# A nanobody against the strand edge and helix of citrate lyase acyl carrier protein

An exposed β-strand beside a charged helix poses a mixed chemical problem: a binder must satisfy backbone hydrogen bonds, cover hydrophobic side chains and accommodate charges of both signs. On the bacterial citrate lyase acyl carrier protein, the strand ran from Ile29 to Thr34, and the neighbouring helical surface presented Met38, Lys39, Gly42, Arg43, Glu46 and Arg50.

Target sequence: MELKKTAVAGTMESSDIMVTVEPRESGGIVLELTSSVMKQYGRRIERVIRETAAELGVEHALICAVDKGALDCTVRARVSAAIFRAAERENITWEVGK

Starting nanobody: QVQLVESGGGLVQAGGSLRLACIASGRTSSLLSMAWFRQAPGKEREFVAAINLRDGSTYYGESVKGRFTISRDNAKNTVYLQMNRLKPEDTAVYFCAASKTLWNDMDEPEFYDFWGQGTQVTVSS

Backbone model:
């Protein structure tokens, strides 16, 4: 999936994660991660972020995430939303007859 | 895949200086941070210094602040540790580490993905 712009999903609220996705030309997926539960769940959050980006076919991006204790499903949803927005694919998701 | 190779270790008298280098090879464009840790015999691995490879910000352990300086070259594949006013308690194996993720806790060894084999620094009295 080709990323065309920087996009954001999620919030800084409790139990959420704010995810910013910025296109890059090279360097793979690079991640900046801040989490209120870093020692306990940091590697798990990192894994969910990287797996979600890979499943959506993102090869190069900077992902900045600020986590306030999001569940794995919330992490996946926010990363996915930010990636779709960055790829300008929102219209495909909302189109009638899909 | 990233490989880290340390160099510059050796024997030095107390009060002297050494400069360590860590050369990264492989897929180095994915790295966001590099750090130095050290381990003396019978002790746990101790954080020494770290550098954010995106913005150049540096971080130091309390025992070395003011004496050690971490820096990088313009090619961003090599990180240095300048060690001044060395003390016998600085004697340790110094390990270079690197991560593909920038963590808000840069002083935790479990958050580094790649490690060098270490270089011995011995400070004699």
């Amino acid at each position: 999936m080709e990323l065309k712009k920087t996009a954001v999903a999620g919030t800084m609220e409790s139990s959420d994660i704010m995810v910013t996705v910025e296109p890059r030309e090279s360097g793979g997926i690079v991640l900046e991660l801040t989490s209120s539960v870093m020692k306990q769940y940091g590697r798990r959050i990192e894994r969910v972020i990287r797996e979600t980006a890979a499943e959506l076919g993102v090869e190069h991006a900077l992902i900045c995430a600020v986590d306030k204790g999001a569940l794995d499903c919330t992490v996946r949803a926010r990363v996915s939303a930010a990636i779709f927005r960055a790829a300008e694919r929102e219209n495909i998701t909302w189109e009638v007859g899909k | 895949q990233v490989q880290l190779v340390e160099s510059g270790g050796g024997l030095v008298q107390a009060g002297g200086s050494l400069r360590l280098a860590c050369i990264a090879s492989g897929r180095t464009s994915s790295l966001l941070s590099m750090a130095w840790f050290r381990q003396a015999p019978g002790k746990e691995r101790e954080f020494v210094a770290a550098i954010n490879l995106r913005d150049g910000s540096t971080y130091y352990g309390e025992s070395v602040k003011g004496r050690f300086t971490i820096s990088r070259d313009n090619a961003k594949n090599t990180v240095y540790l300048q060690m001044n006013r060395l003390k016998p308690e600085d004697t340790a194996v110094y390990f270079c580490a690197a991560s593909k993720t920038l963590w808000n806790d840069m002083d935790e060894p479990e958050f580094y993905d790649f490690w060098g084999q270490g270089t011995q620094v011995t400070v004699s009295s």

Every structure and outcome described here was predicted by computation, not measured. Numbering is sequential along each chain, with no antibody scheme applied. A script chose the mutations, all in the nanobody, and each mutant was built from and compared with the current lead, initially the starting design.

## CDR3 and the helix face

The first mutant, Trp103Tyr with Phe111Met, ranked lower than the start. The nanobody's Trp103 had lain against target Leu33, Met38, Gly42, Arg43 and Glu46, and its Phe111 against Met38 and Arg43. The mutant could not be placed reliably. A smaller ring and a flexible thioether may have covered this surface less well.

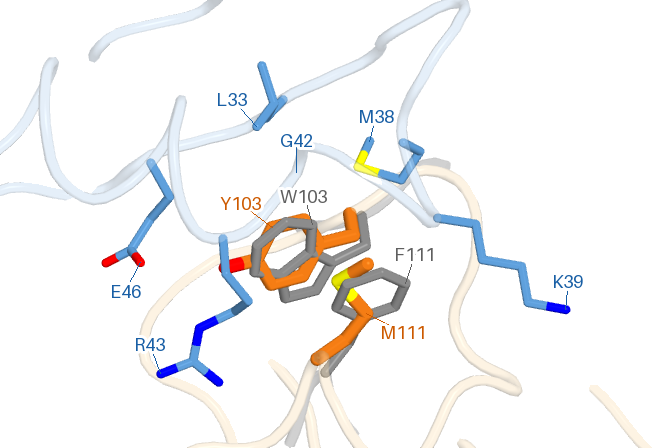
Trp103Tyr and Phe111Met near target Leu33, Met38, Gly42, Arg43 and Glu46, with old side chains gray, new ones orange and target residues blue. Here and below, any dashes link polar atoms that lie close in one sampled model; some don't hold up in repeat predictions, and the text doesn't count them.

Leu32Ala with Leu102Val ranked far higher and became the current lead. In CDR1, Ala32 only grazed target Val30 and Leu31, where leucine had packed. Val102 kept the backbone hydrogen bonds to target Leu31 and Leu33 and the packing on Glu32. The nanobody's Lys100 gained a backbone pairing with target Leu31, and its Asp105 reached Met38. Less bulk may have let CDR3 settle along the strand, though either mutation could have been responsible.

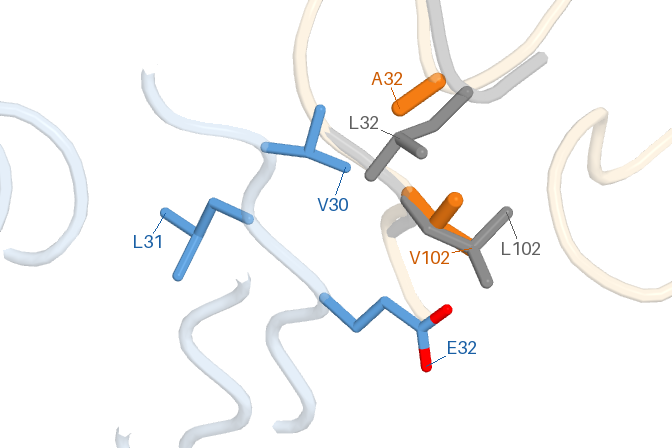
Leu102Val and Leu32Ala beside target Val30, Leu31 and Glu32.

Thr101Asn with Asp113Gln underperformed badly in silico. Thr101 had bridged strand and helix, packing on target Leu31 and hydrogen bonding to Glu46 and Arg50, while Asp113 formed a salt bridge with target Arg43. No dependable complex emerged. Asparagine lacks threonine's methyl group and glutamine has no charge, so both changes could have hurt.

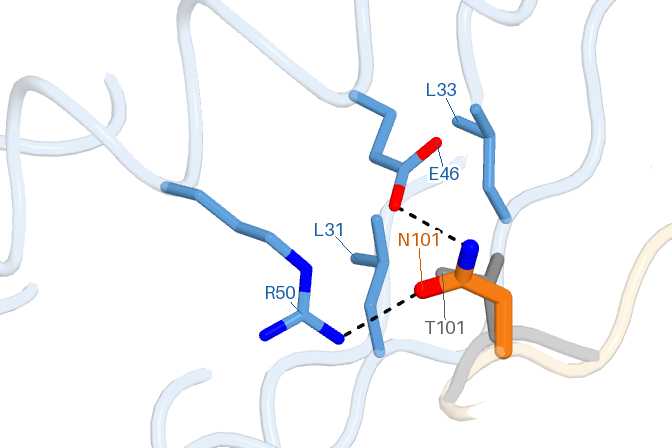
Thr101Asn with target Leu31, Leu33, Glu46 and Arg50.

Trp103Arg with Phe111Leu also ranked far lower, and its binding mode was uncertain. Both aromatic rings over target Met38 and Arg43 were removed, and arginine would have brought a positive charge close to Arg43, plausibly a poor exchange for the indole.

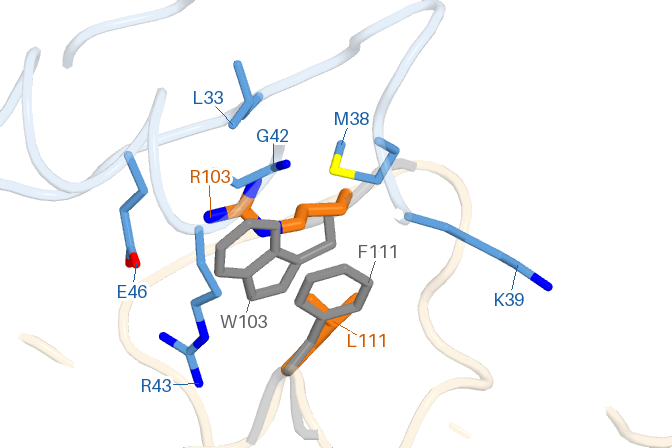
Trp103Arg and Phe111Leu, laid onto the earlier design's pose, with target Met38, Gly42, Arg43 and Glu46.

Arg54His with Trp103Ile fell far down the ranking. Ile103 touched only target Met38, abandoning the rest of tryptophan's footprint. In CDR2, His54 rested on target Val30, giving up arginine's salt bridge to Glu32 and its packing on Leu62. The nanobody's Thr101 and Phe111 picked up packing on target Glu46 and Gly42, respectively, but its Glu108 lost a salt bridge to Lys39. The new packing apparently could not offset these losses.

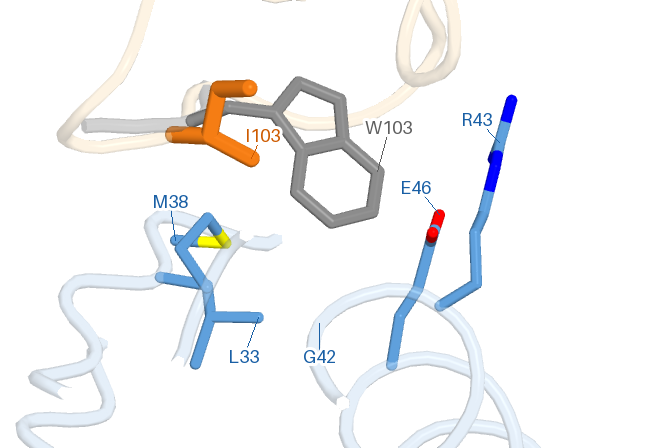
Trp103Ile with target Leu33, Met38, Gly42, Arg43 and Glu46.

Thr101Leu with Phe111Val ranked far below the current lead and gave no trustworthy pose. Leucine had no hydroxyl to offer target Glu46 and Arg50, and valine was probably too short to replace the phenyl ring over Met38 and Arg43.

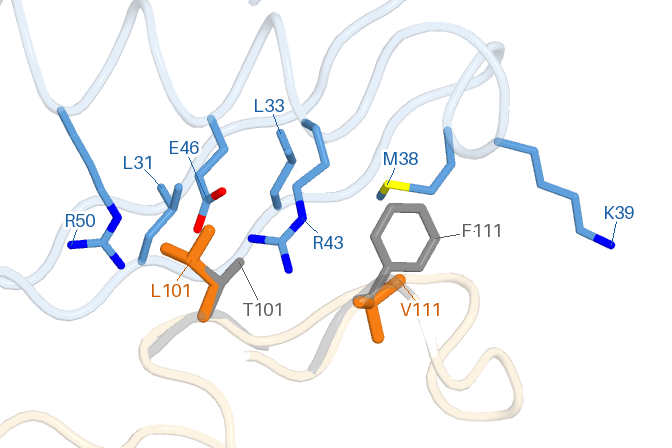
Thr101Leu and Phe111Val, laid onto the earlier design's pose, with target Leu31, Met38, Arg43, Glu46 and Arg50.

## Along the strand edge

Ser33Ala with Lys100Ser outperformed the current lead in silico and replaced it. Nanobody residue 33 made no stable target contact before or after. Ser100 preserved lysine's backbone hydrogen bonds to target Leu31 and Arg50, while the nanobody's Ser29 and Ser30 gained contacts with target Gly27. Removing a positive charge near Arg50 may have helped, but that mutation was not tested alone.

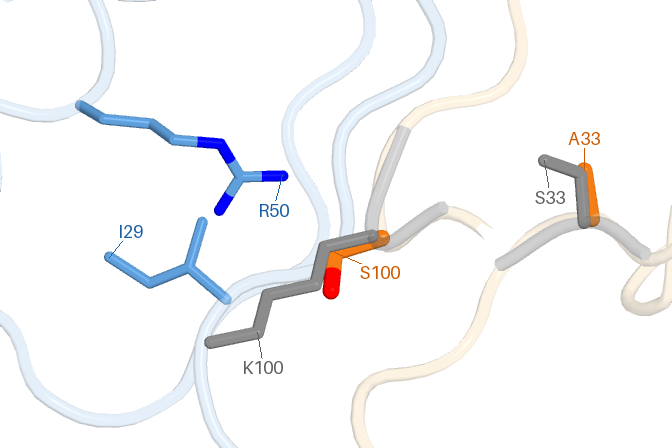
Lys100Ser and Ser33Ala with target Ile29 and Arg50.

Val102Trp with Asn104Val ranked higher again and was carried forward. Trp102 made the same kinds of contact as valine, presumably with more surface against target Glu32. Val104 kept the backbone pairing with target Leu33 and packed on Leu33 and Thr34, giving up asparagine's contacts with Ser35 and Met38. The nanobody's Asn52 gained a hydrogen bond to target Glu32, Met106 replaced Asp105 against target Met38, and Ser29 stopped packing on target Gly27. Valine's preference for strand conformations and the more hydrophobic cover were both plausible benefits.

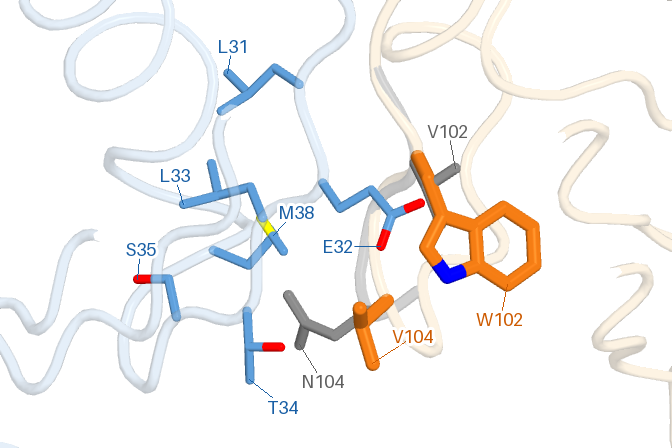
Asn104Val and Val102Trp along target Leu31 to Ser35, with Met38 nearby.

Ser100Asp with Glu108Phe ranked far lower, with no reliable placement on the target. In the current lead, Ser100 hydrogen bonded to target Arg50 through its side chain as well as its backbone, and Glu108 paired with target Lys39. Phenylalanine could not keep that salt bridge, and aspartate, although complementary to Arg50, would have been near target Glu46.

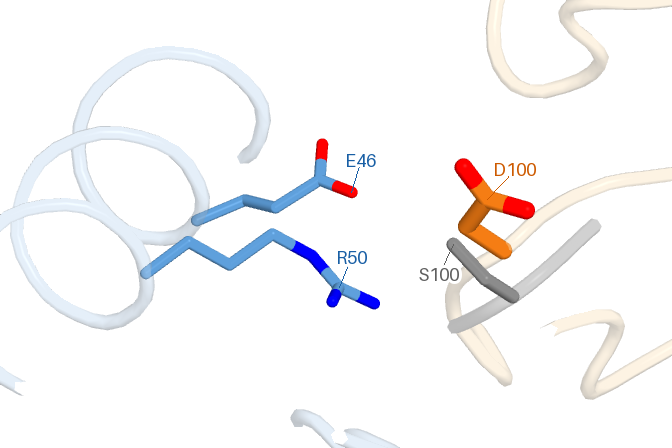
Ser100Asp beside target Glu46 and Arg50.

Asn52Thr with Val104Tyr underperformed by a wide margin in silico. Thr52 lost the hydrogen bond to target Glu32. Tyr104 made its own hydrogen bond to Glu32 and packed along target residues 32 to 34, but no longer paired with the backbone of Leu33. The new side-chain contacts seemed a poor substitute for the lost hydrogen bonds.

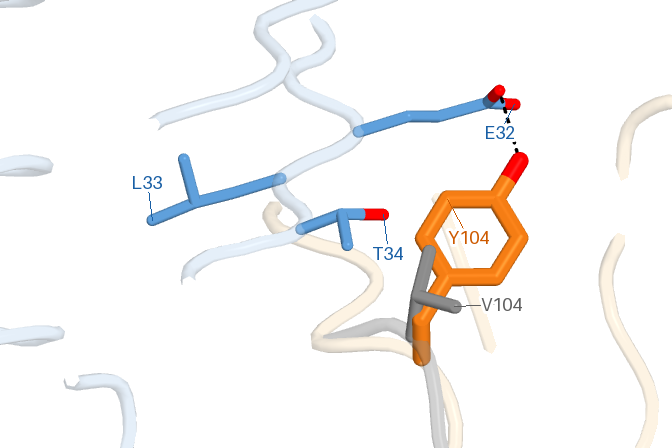
Val104Tyr with target Glu32, Leu33 and Thr34.

## The rim and the strand–helix junction

Ser29Met with Asp113Ser ranked much lower, and the model found no convincing complex. The nanobody's Ser29 had hydrogen bonded through its backbone to target Arg24, which methionine could in principle also do. The clearer chemical loss was the carboxylate that had paired with target Arg43, though the two effects could not be separated.

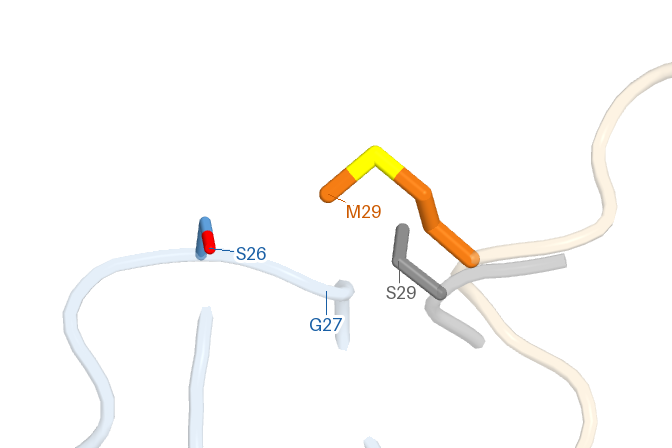
Ser29Met near target Ser26 and Gly27.

Thr101Val with Trp102Ile likewise ranked far lower and left the pose unresolved. Valine has nearly threonine's shape but cannot make its hydrogen bonds to target Glu46 and Arg50. Isoleucine also offered less surface to target Glu32, so this was not a clean test of the hydroxyl.

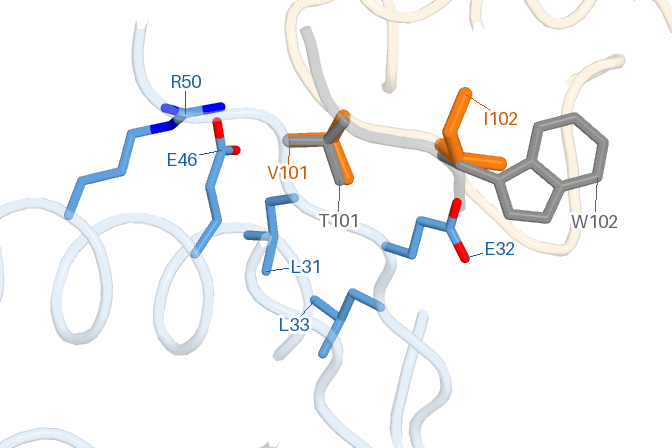
Thr101Val and Trp102Ile with target Leu31, Glu32, Leu33, Glu46 and Arg50.

Ser100Asp with Val104Asn ranked below the current lead. Asp100 kept the backbone bonds but lost serine's side-chain hydrogen bond to target Arg50, and formed no salt bridge in its place. Asn104 recovered its contacts with target Ser35 and Met38 but stopped packing on Leu33. The nanobody's Asp105 again displaced Met106 at target Met38, and Ser29 contacted target Gly27. Since Asp100 was compatible with a defined pose here, Glu108Phe may have contributed to the larger drop seen earlier.

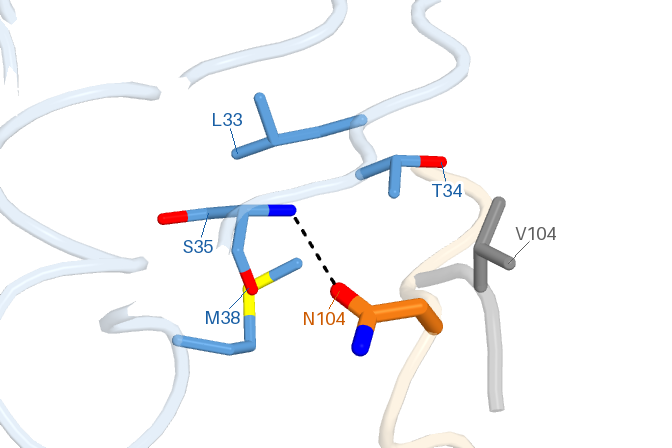
Val104Asn with target Leu33, Thr34, Ser35 and Met38.

Arg54Ser with Thr101Asn underperformed heavily in silico and could not be positioned with confidence. Serine had neither the charge to pair with target Glu32 nor arginine's reach toward Leu62. Asparagine, though polar, may again have failed to reproduce threonine's fit among target Leu31, Glu46 and Arg50.

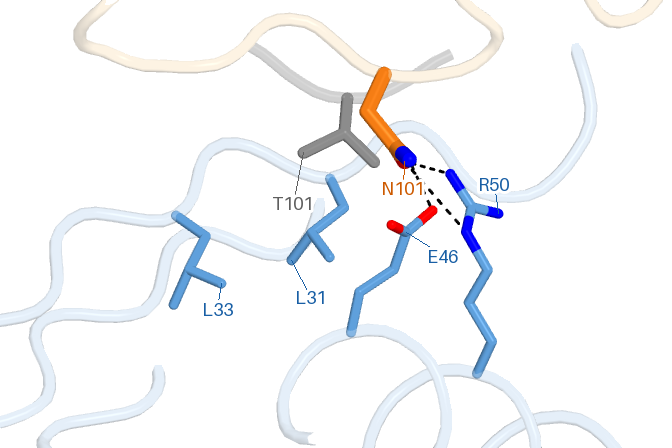
Thr101Asn among target Leu31, Leu33, Glu46 and Arg50.

## CDR1 and its neighbours on the strand

Ser30Tyr with Ser100His ranked lower. Tyr30 packed on target Gly27, where serine had only brushed the surface, but the adjacent Ser29 lost its bond to target Arg24. His100 retained the backbone bond to target Arg50 while losing both the side-chain bond and the pairing with Leu31. Size alone was an unlikely explanation, since lysine had managed that pairing.

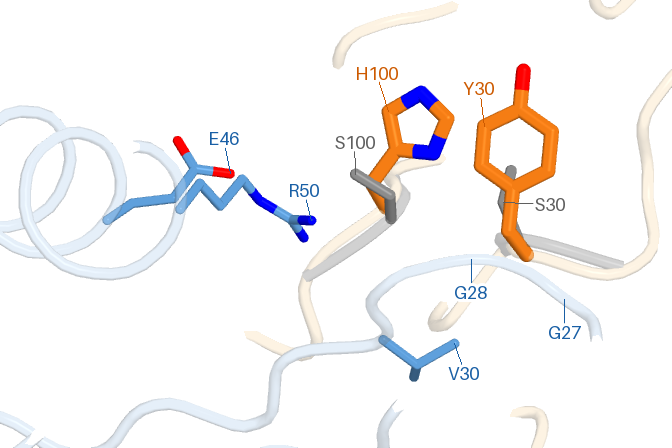
Ser100His and Ser30Tyr with target Gly27, Val30, Glu46 and Arg50.

Leu31Tyr with Asn52Asp ranked far lower and yielded no credible pose. The nanobody's Leu31 had made only glancing contact with target Val30, which said little about how tyrosine would fit. Asp52 replaced a hydrogen-bond donor to target Glu32 with a like charge, making repulsion a reasonable suspect.

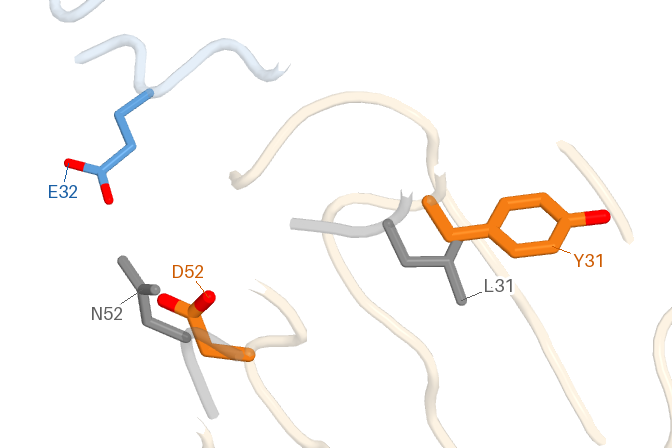
Asn52Asp and Leu31Tyr with target Glu32.

Ser30Val with Phe111Ser dropped steeply in the ranking, its orientation on the target undetermined. The nanobody's Ser30 had been peripheral, whereas its Phe111 covered target Met38, Gly42 and Arg43. Losing the ring seemed the likelier cause, consistent with the other mutants that replaced it.

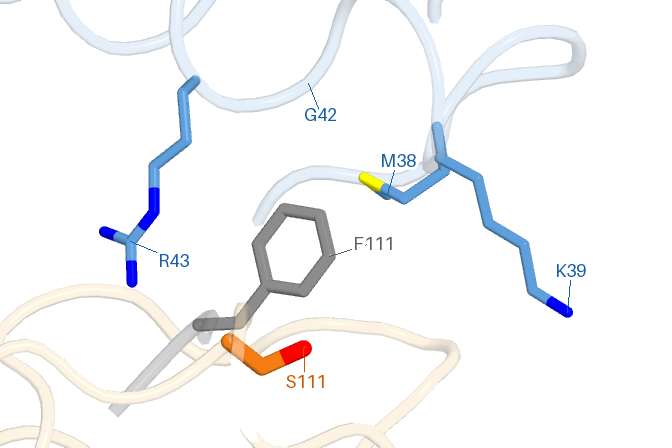
Phe111Ser with target Met38, Lys39, Gly42 and Arg43.

Ser29Gln with Ala32Tyr ranked far beneath the current lead, again without a reliable complex. Tyrosine put a large ring beside target Val30 and Leu31, where trimming leucine to alanine had accompanied a large gain. Crowding was plausible, although glutamine could also have disturbed the backbone bond to target Arg24.

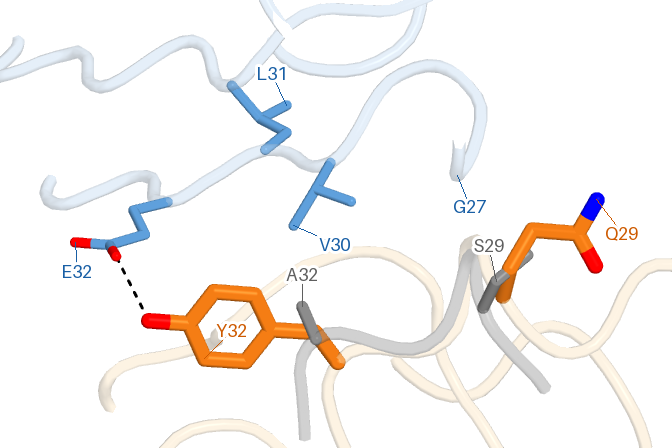
Ala32Tyr and Ser29Gln with target Gly27, Val30, Leu31 and Glu32.

Trp102Ile with Val104Asn underperformed markedly in silico. Both positions kept their backbone pairing, Ile102 still packed on target Glu32, and Asn104 traded packing on target Leu33 for contacts with Ser35 and Met38. However, the nanobody's Ser29, Asn52 and Met106 lost their contacts with target Arg24, Glu32 and Met38, respectively. The drop exceeded that of the other Val104Asn mutant, suggesting that the indole helped to organize the surrounding interface.

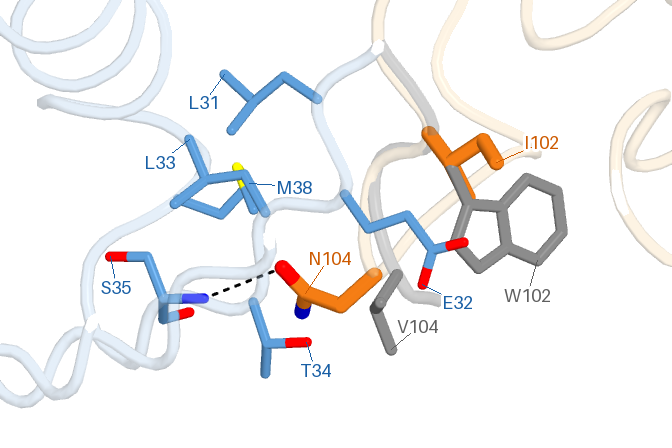
Val104Asn and Trp102Ile along target Leu31 to Ser35, with Met38 nearby.

## What the site asks of a binder

The best design overall was the Val102Trp and Asn104Val mutant, which also carried Leu32Ala, Ser33Ala and Lys100Ser. It ranked far higher than the start, and its interface was predicted with confidence.

Final nanobody: QVQLVESGGGLVQAGGSLRLACIASGRTSSLAAMAWFRQAPGKEREFVAAINLRDGSTYYGESVKGRFTISRDNAKNTVYLQMNRLKPEDTAVYFCAASSTWWVDMDEPEFYDFWGQGTQVTVSS

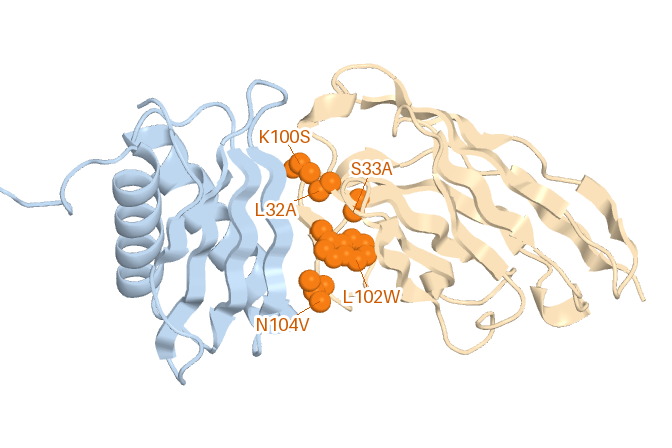
The final complex, with the target pale blue, the nanobody pale orange and side chains that differ from the start shown as orange spheres.

Because mutations came in pairs, preferences at individual positions remained inferences. The predictions favored a CDR3 that paired its backbone with target Leu31 and Leu33 through nanobody positions 100, 102 and 104, best occupied by a small neutral serine, a broad tryptophan and a compact hydrophobic valine. Thr101 supplied both packing on target Leu31 and a hydroxyl for Glu46 and Arg50. Over the helix, the preferred cover was aromatic, from Trp103 and Phe111, with Met106 alongside on target Met38.

Around this core, the models favored complementary polar groups: nanobody Arg54 and Asn52 for target Glu32, Glu108 for target Lys39, and Asp113 for target Arg43. In CDR1 they favored small residues, notably Ala32. The changes to avoid, on this predicted evidence, were replacing Thr101 or the aromatic rings over the helix, breaking the strand pairing, removing the salt bridges, placing an acid against target Glu32 and adding bulk to CDR1.